# Side-chain changes in a minibinder against an IBR domain-containing protein

The target was an IBR domain-containing protein from Pectinidae, possibly a single domain of it.

Target sequence: MAAFSFRRLSNGQLFTVDQIKSYAEIKHHLACMNNVTSDSIDIVRGPFIVETKEEMTSQSEMALIIHPKERPICALSGSTAPDMFEGYMADGARVKMACGHAVTPDNLYRFCLTSLKDSNATFRCKICLTTWTFEEITNKAALSDDERIFFKQRIDQIARITTLGIKPIDKGATNDLLRNCGKVTMGYSNIPNVPSIRACPKCFQFIEHLKGCKTMTCSCGNVFCFSCLKVGVGNSLACGSYGTGCPVAPVQQIG

Starting binder sequence: NEELRMELEEKLEEYREIRKRFNKLYRKYKEEGGSDRELLRLAAMYNRIQQLKEQIKRLAPEL

Predicted structure:
Amino acid sequence: MAAFSFRRLSNGQLFTVDQIKSYAEIKHHLACMNNVTSDSIDIVRGPFIVETKEEMTSQSEMALIIHPKERPICALSGSTAPDMFEGYMADGARVKMACGHAVTPDNLYRFCLTSLKDSNATFRCKICLTTWTFEEITNKAALSDDERIFFKQRIDQIARITTLGIKPIDKGATNDLLRNCGKVTMGYSNIPNVPSIRACPKCFQFIEHLKGCKTMTCSCGNVFCFSCLKVGVGNSLACGSYGTGCPVAPVQQIG
Amino acid sequence: NEELRMELEEKLEEYREIRKRFNKLYRKYKEEGGSDRELLRLAAMYNRIQQLKEQIKRLAPEL
């Protein structure tokens, strides 16, 4: 049976779910397997939260993030000042950020997530523009281990793009690049017509490969076959040695 | 030892080629601008360049 594979970011636990299920059914199943509600999880593919079934892939593992049920306030960090986003109407207790301004842990999480979705990894107070450290955000938004890992992966990706002065990635341009890139022949295995640009199956970093063997080592540490996209174990490919033939996986896309 | 030399030489060849293509495309992009697709390709090239630099650095001491 065809199945989607999901790996929880924090502990590497693997889950499989039948591809025939709807998006809502898949989230419900994953939530039940983890004793949480459907709205307490997200599915991640590279830097993107999966919002539709069409965005899912069976070509590689997707990731599972479990959100905390509650975001408790750090000891000694409570504040009676109004939340910077919702004022006194904010639901729940507020924490005092290093800059002195207050926010609920949930609103801090949502603000930082939105910032990362816009490819902005500089987390500034809305009121005074003081930059908050990732350590402070982790603690005061009470990020789960899953959330912390996802944020760190996204921050690292943004840093690589920002070094080039590149604008934020969007889905349309991403799919255009992956669909319309050139083709290369892999060395040693002589596999023809391999797309010259692939996204890393683990971290979704784009990689252009001009020549050499099919074994690709991404900066994130992932080792995979550039032709078939199967992820290896350690320094070994699942599809055989660098000189072994394998199929060319379909062009990658989002949505 | 011969396998390591072949690996290093192959990575140096790719590094030189992709660096040359990157420099040309990046200069054009800065001067004239370009599409989002071209920008993402520059990122893909940059990522490979950094990977190759790291791998070459790791291999060179063993030779």

All structures and binding outcomes described here were computed predictions, not measurements.

## Helix 2 and the target strand around F206

R48N+Q51F was predicted to impair binding severely. In the starting binder, R48 lay against target I207, E208 and M216, while Q51 touched target I207 and hydrogen-bonded to target Q205. The new design could not be placed reliably on the target, and neither change could be blamed alone. The starting binder remained the parent sequence, which was replaced only when a design scored above it.

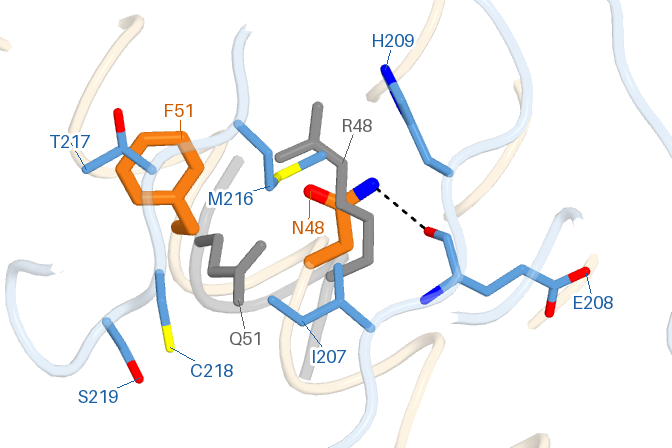
R48N+Q51F near target I207, E208 and M216, with old side chains in gray, new ones in orange and target residues in blue. Throughout, dashed lines are the polar contacts of just the one model drawn; the text counts only contacts that most of the models share.

R37P+L42M scored below the parent sequence. Binder P37 still touched target L177 but lost arginine's hydrogen bond to the backbone of target N180. That loss may have outweighed the contact M42 made with target I166.

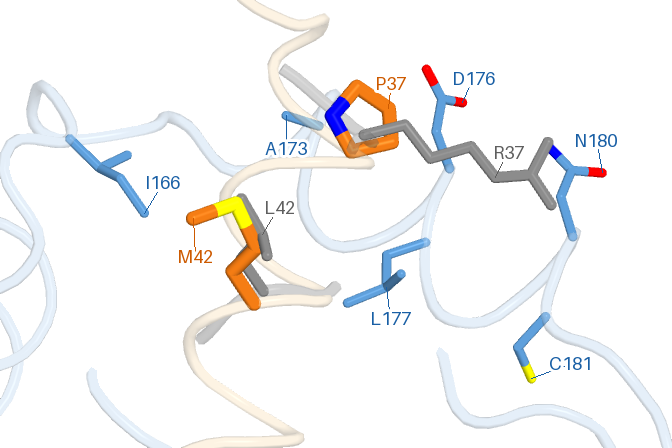
R37P+L42M with target I166, L177 and N180.

N47D alone brought a large predicted loss. Binder N47 had touched target Q205 and hydrogen-bonded to the backbone of target F206, whereas the aspartate design had no dependable bound arrangement. Aspartate has nearly the same shape but is charged and lacks the amide hydrogens, suggesting that this site needed a hydrogen-bond donor.

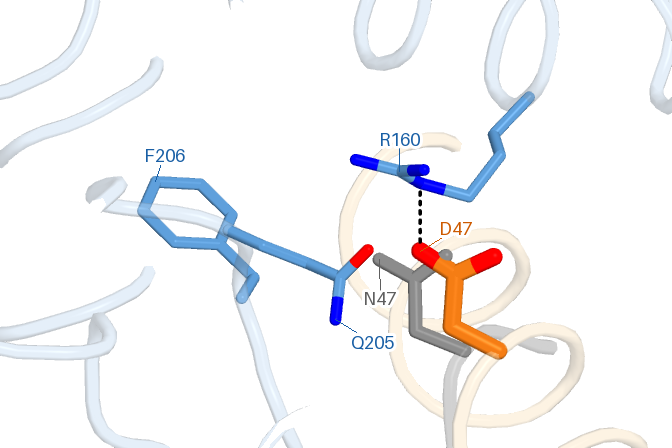
N47D beside target Q205 and F206.

## Both helices, from target L164 to S219

With E14A+Y46F, computed binding went down sharply. Binder A14 stayed against target K211 but gave up glutamate's hydrogen bonds to target H209 and the L210 backbone. F46 still met target L164, so the missing bonds offered the more visible explanation, though the changes were not separated.

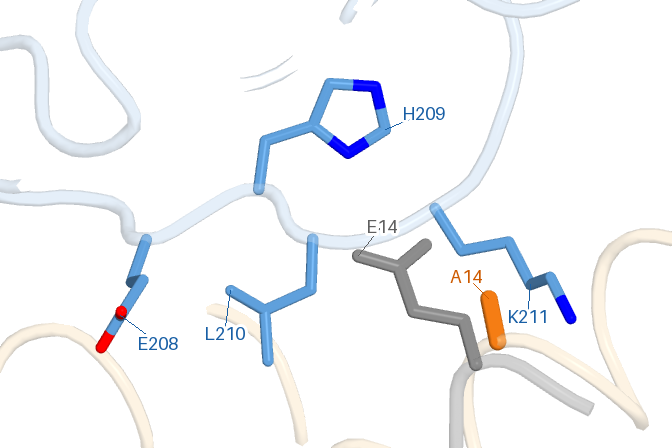
E14A beside target H209, L210 and K211.

Y46L+R48A scored far below the parent sequence. It shortened the binder side chains that had covered target L164 and the target patch of I207, E208 and M216. No trustworthy complex emerged, as in the earlier design lacking R48, hinting that the arginine's long reach mattered.

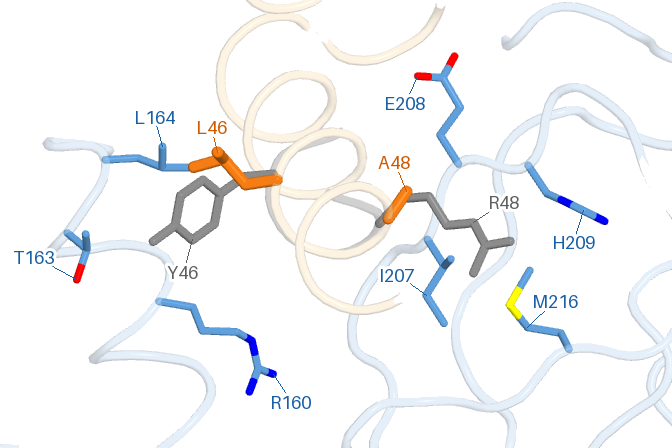
Y46L+R48A with target L164, I207, E208 and M216.

E10I+A44G was predicted to diminish binding. Binder I10 touched target Y188 but could not hydrogen-bond to it. G44 kept the backbone hydrogen bond with target E208 while losing alanine's fit against target F206 and I207. Glycine also tends to loosen helices, so either change could have contributed.

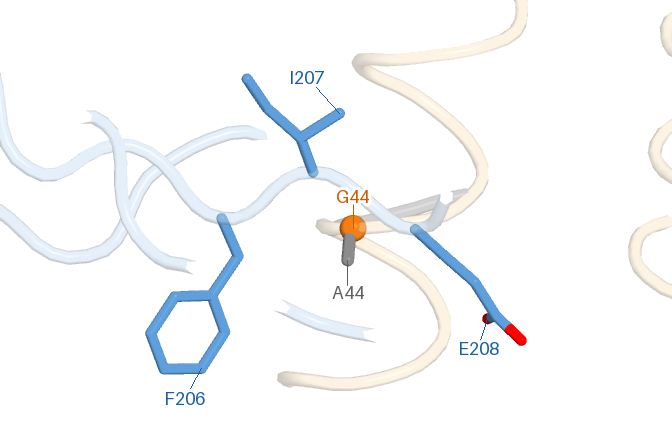
A44G near target F206, I207 and E208, with the old binder superimposed on the new pose.

L39A+Q51M produced a predicted gain and became the parent sequence. Binder M51 gave up the hydrogen bond to target Q205 but lay along target Q205, I207, C218 and S219, a wider surface that plausibly suited a flexible, nonpolar side chain. The smaller A39 kept target I166 and released target K167, which formed a salt bridge with binder D36. Binder R37 also paired with target D176.

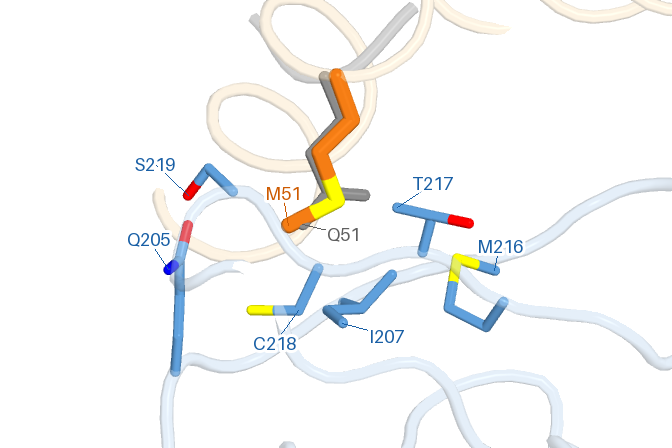
Q51M among target Q205, I207, C218 and S219.

## Helix 1 and target Y188, L164 and L210

M6R+Y26H was predicted to improve binding, and both changes were carried forward. Binder M6 had made no consistent contact, whereas R6 reached target Y188; arginine's flat, charged tip often sits well against aromatic rings. H26 preserved tyrosine's contact and backbone hydrogen bond with target L164. The added contact may have helped, but R6 was not tested alone.

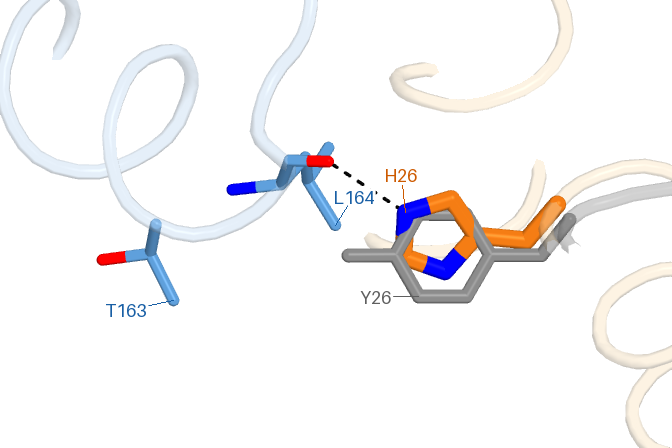
Y26H beside target T163 and L164.

Computed binding went down with R21Y+L42T. Binder Y21 rested on target L210 as arginine had, and position 42 remained at the fringe of the interface. These local contacts explained little, although elsewhere the backbone of binder G34 lost its hydrogen bond to target K167.

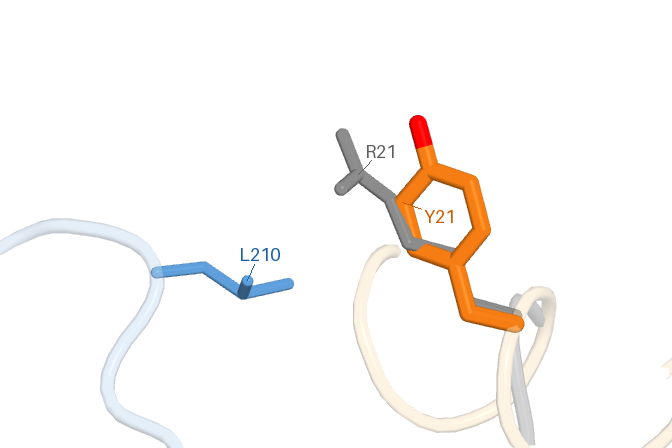
R21Y next to target L210.

E17G+Y46L led to a large predicted loss. Binder G17 scarcely reached target L210, which glutamate had leaned on, while L46 kept target L164 and added target R160. Binder Q55 also lost a hydrogen bond to the backbone of target T217. Glycine may have weakened helix 1, although removal of the tyrosine could also have been costly.

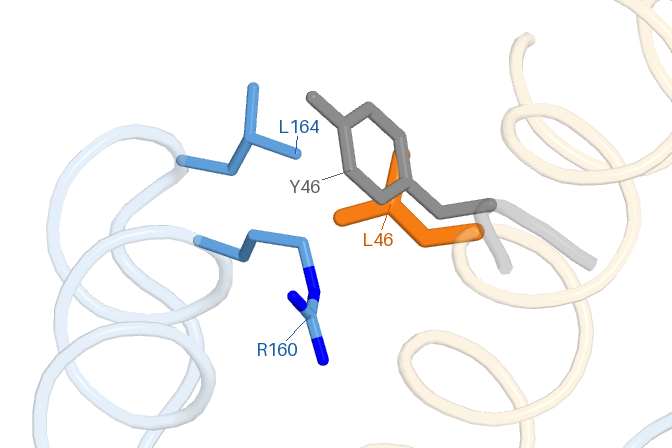
Y46L beside target R160 and L164.

E10R+L42M was predicted to diminish binding greatly. Binder R10 still hydrogen-bonded to target Y188 but left target G212, and M42 only grazed the target. Farther away, binder H26 lost its hydrogen bond to target L164, and G34 and D36 lost their links to target K167. The charge reversal may have shifted the whole binder, but the local contacts did not account for so large an effect.

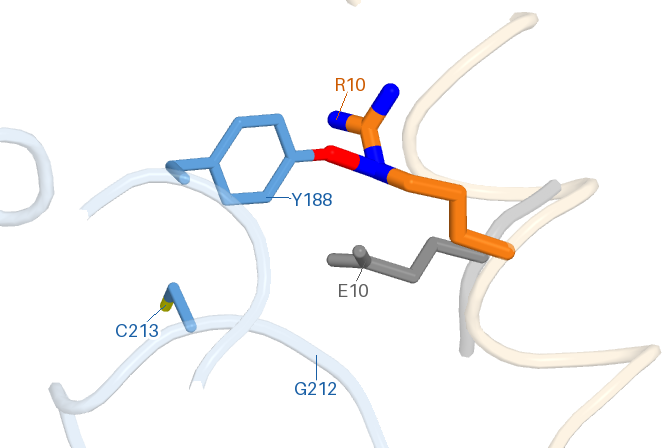
E10R near target Y188, G212 and C213.

E17R on its own scored below the parent sequence. Binder E17 had rested against target L210, while arginine only brushed target L210 and K211. A positive charge near that lysine was probably less welcome than a negative one.

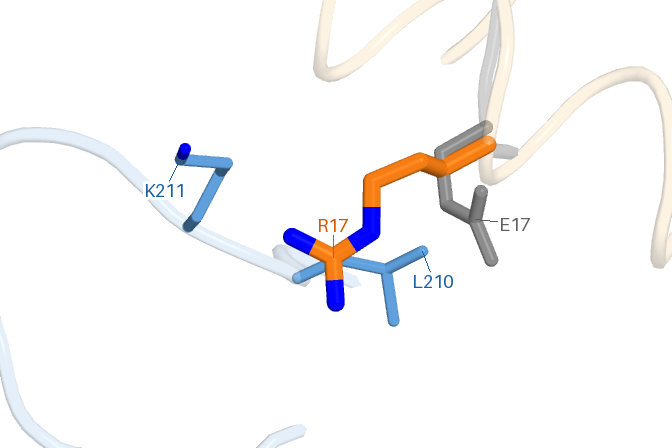
E17R beside target L210 and K211.

## The target surface from I166 to K211

R37L+A43I was predicted to impair binding. Binder L37 stayed against target D176 and L177, but the salt bridge to D176 and the contact with target N180 disappeared. I43 gained a firmer contact with target I166, apparently too little to compensate.

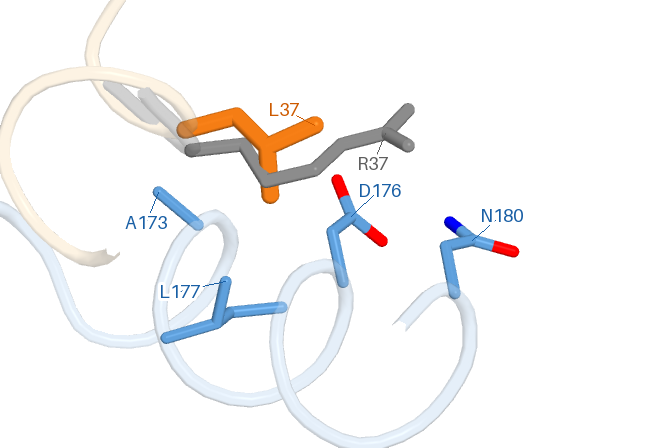
R37L with target D176, L177 and N180.

For E13Q+N47L, computed binding fell steeply. Neutral Q13 lost the binder's salt bridge with target K211. L47 still touched target Q205 but could not hydrogen-bond to the backbone of target F206, and the backbone bond between binder A44 and target E208 vanished too. Like N47D, this was consistent with a need for the amide at position 47.

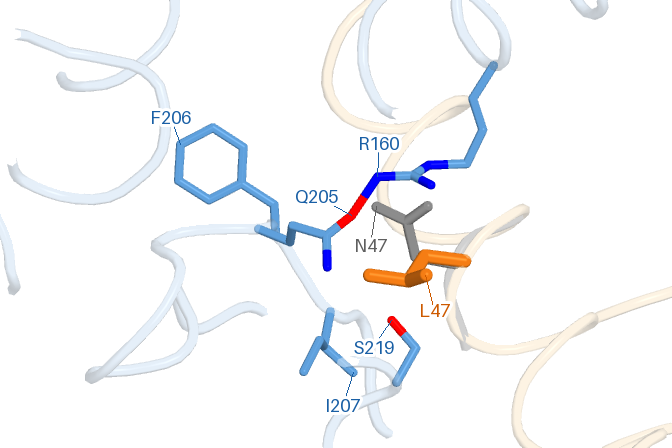
N47L near target Q205, F206 and I207.

A43L was predicted to boost binding and joined the parent sequence. Binder A43 had only skimmed target L164, I166 and F206, whereas leucine extended to target I169. Since this was the sole change, better filling of a hydrophobic recess was the likely reason, even though binder N47 and M51 drew away from target Q205.

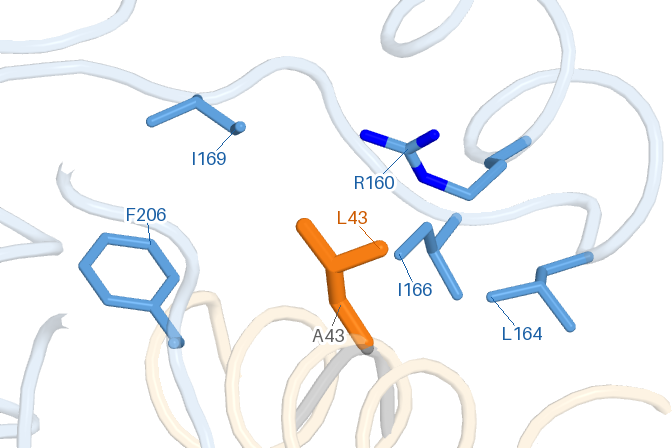
A43L among target L164, I166, I169 and F206.

E14G+M45R resulted in a predicted loss. Binder R45 added a salt bridge with target E208, but G14 lost glutamate's hold on target H209, L210 and K211. Binder E10 and E17 also parted from target Y188 and L210, respectively, suggesting that E14 helped seat this stretch of helix 1.

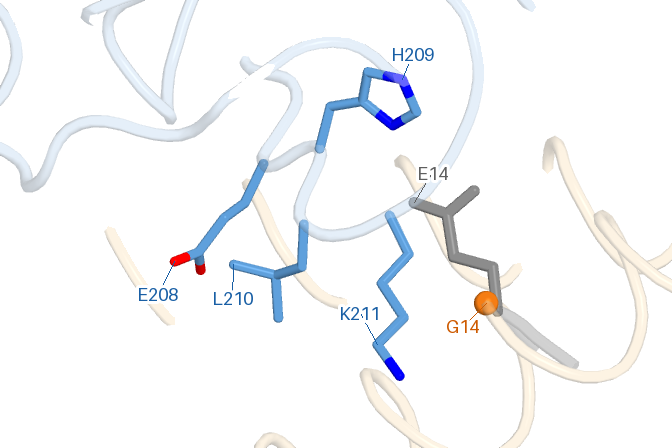
E14G beside target H209, L210 and K211.

## The whole interface

The best design carried M6R+Y26H+L39A+A43L+Q51M. It scored far above the starting binder, and its interface was predicted with confidence.

Final binder sequence: NEELRRELEEKLEEYREIRKRFNKLHRKYKEEGGSDREALRLLAMYNRIQMLKEQIKRLAPEL

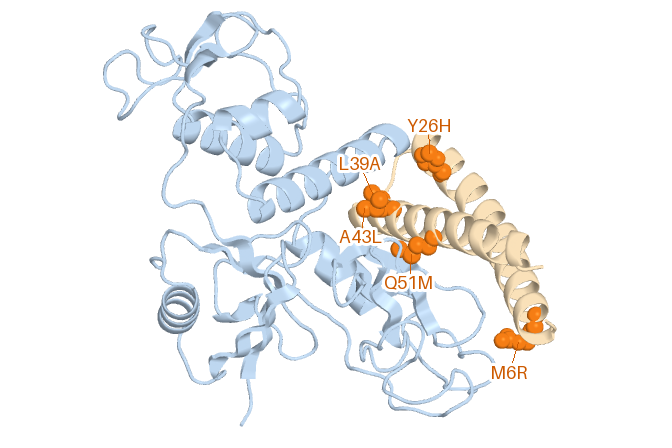
The final complex, with the target in pale blue, the binder in pale orange and side chains that differ from the start as orange spheres.

On binder helix 2, the predictions favored nonpolar packing around specific polar contacts. The clearest evidence, from single changes, supported leucine at 43 to reach target I169 and asparagine at 47 to bond with the backbone of target F206. Paired changes suggested methionine at 51, alanine at 39 and 44, and arginine at 37 and 48, facing target D176 and the target I207 patch, respectively.

On helix 1, they favored glutamates at 13, 14 and 17 along the target loop from H209 to K211, binder R6 and E10 around target Y188, and a ring at 26 able to hydrogen-bond to the backbone of target L164.

The predictions argued most directly against aspartate at binder position 47 and arginine at 17. Glycine or proline in the helices, and replacement of binder E10, E14, Y46 or R48, also accompanied predicted losses, though always alongside a second change.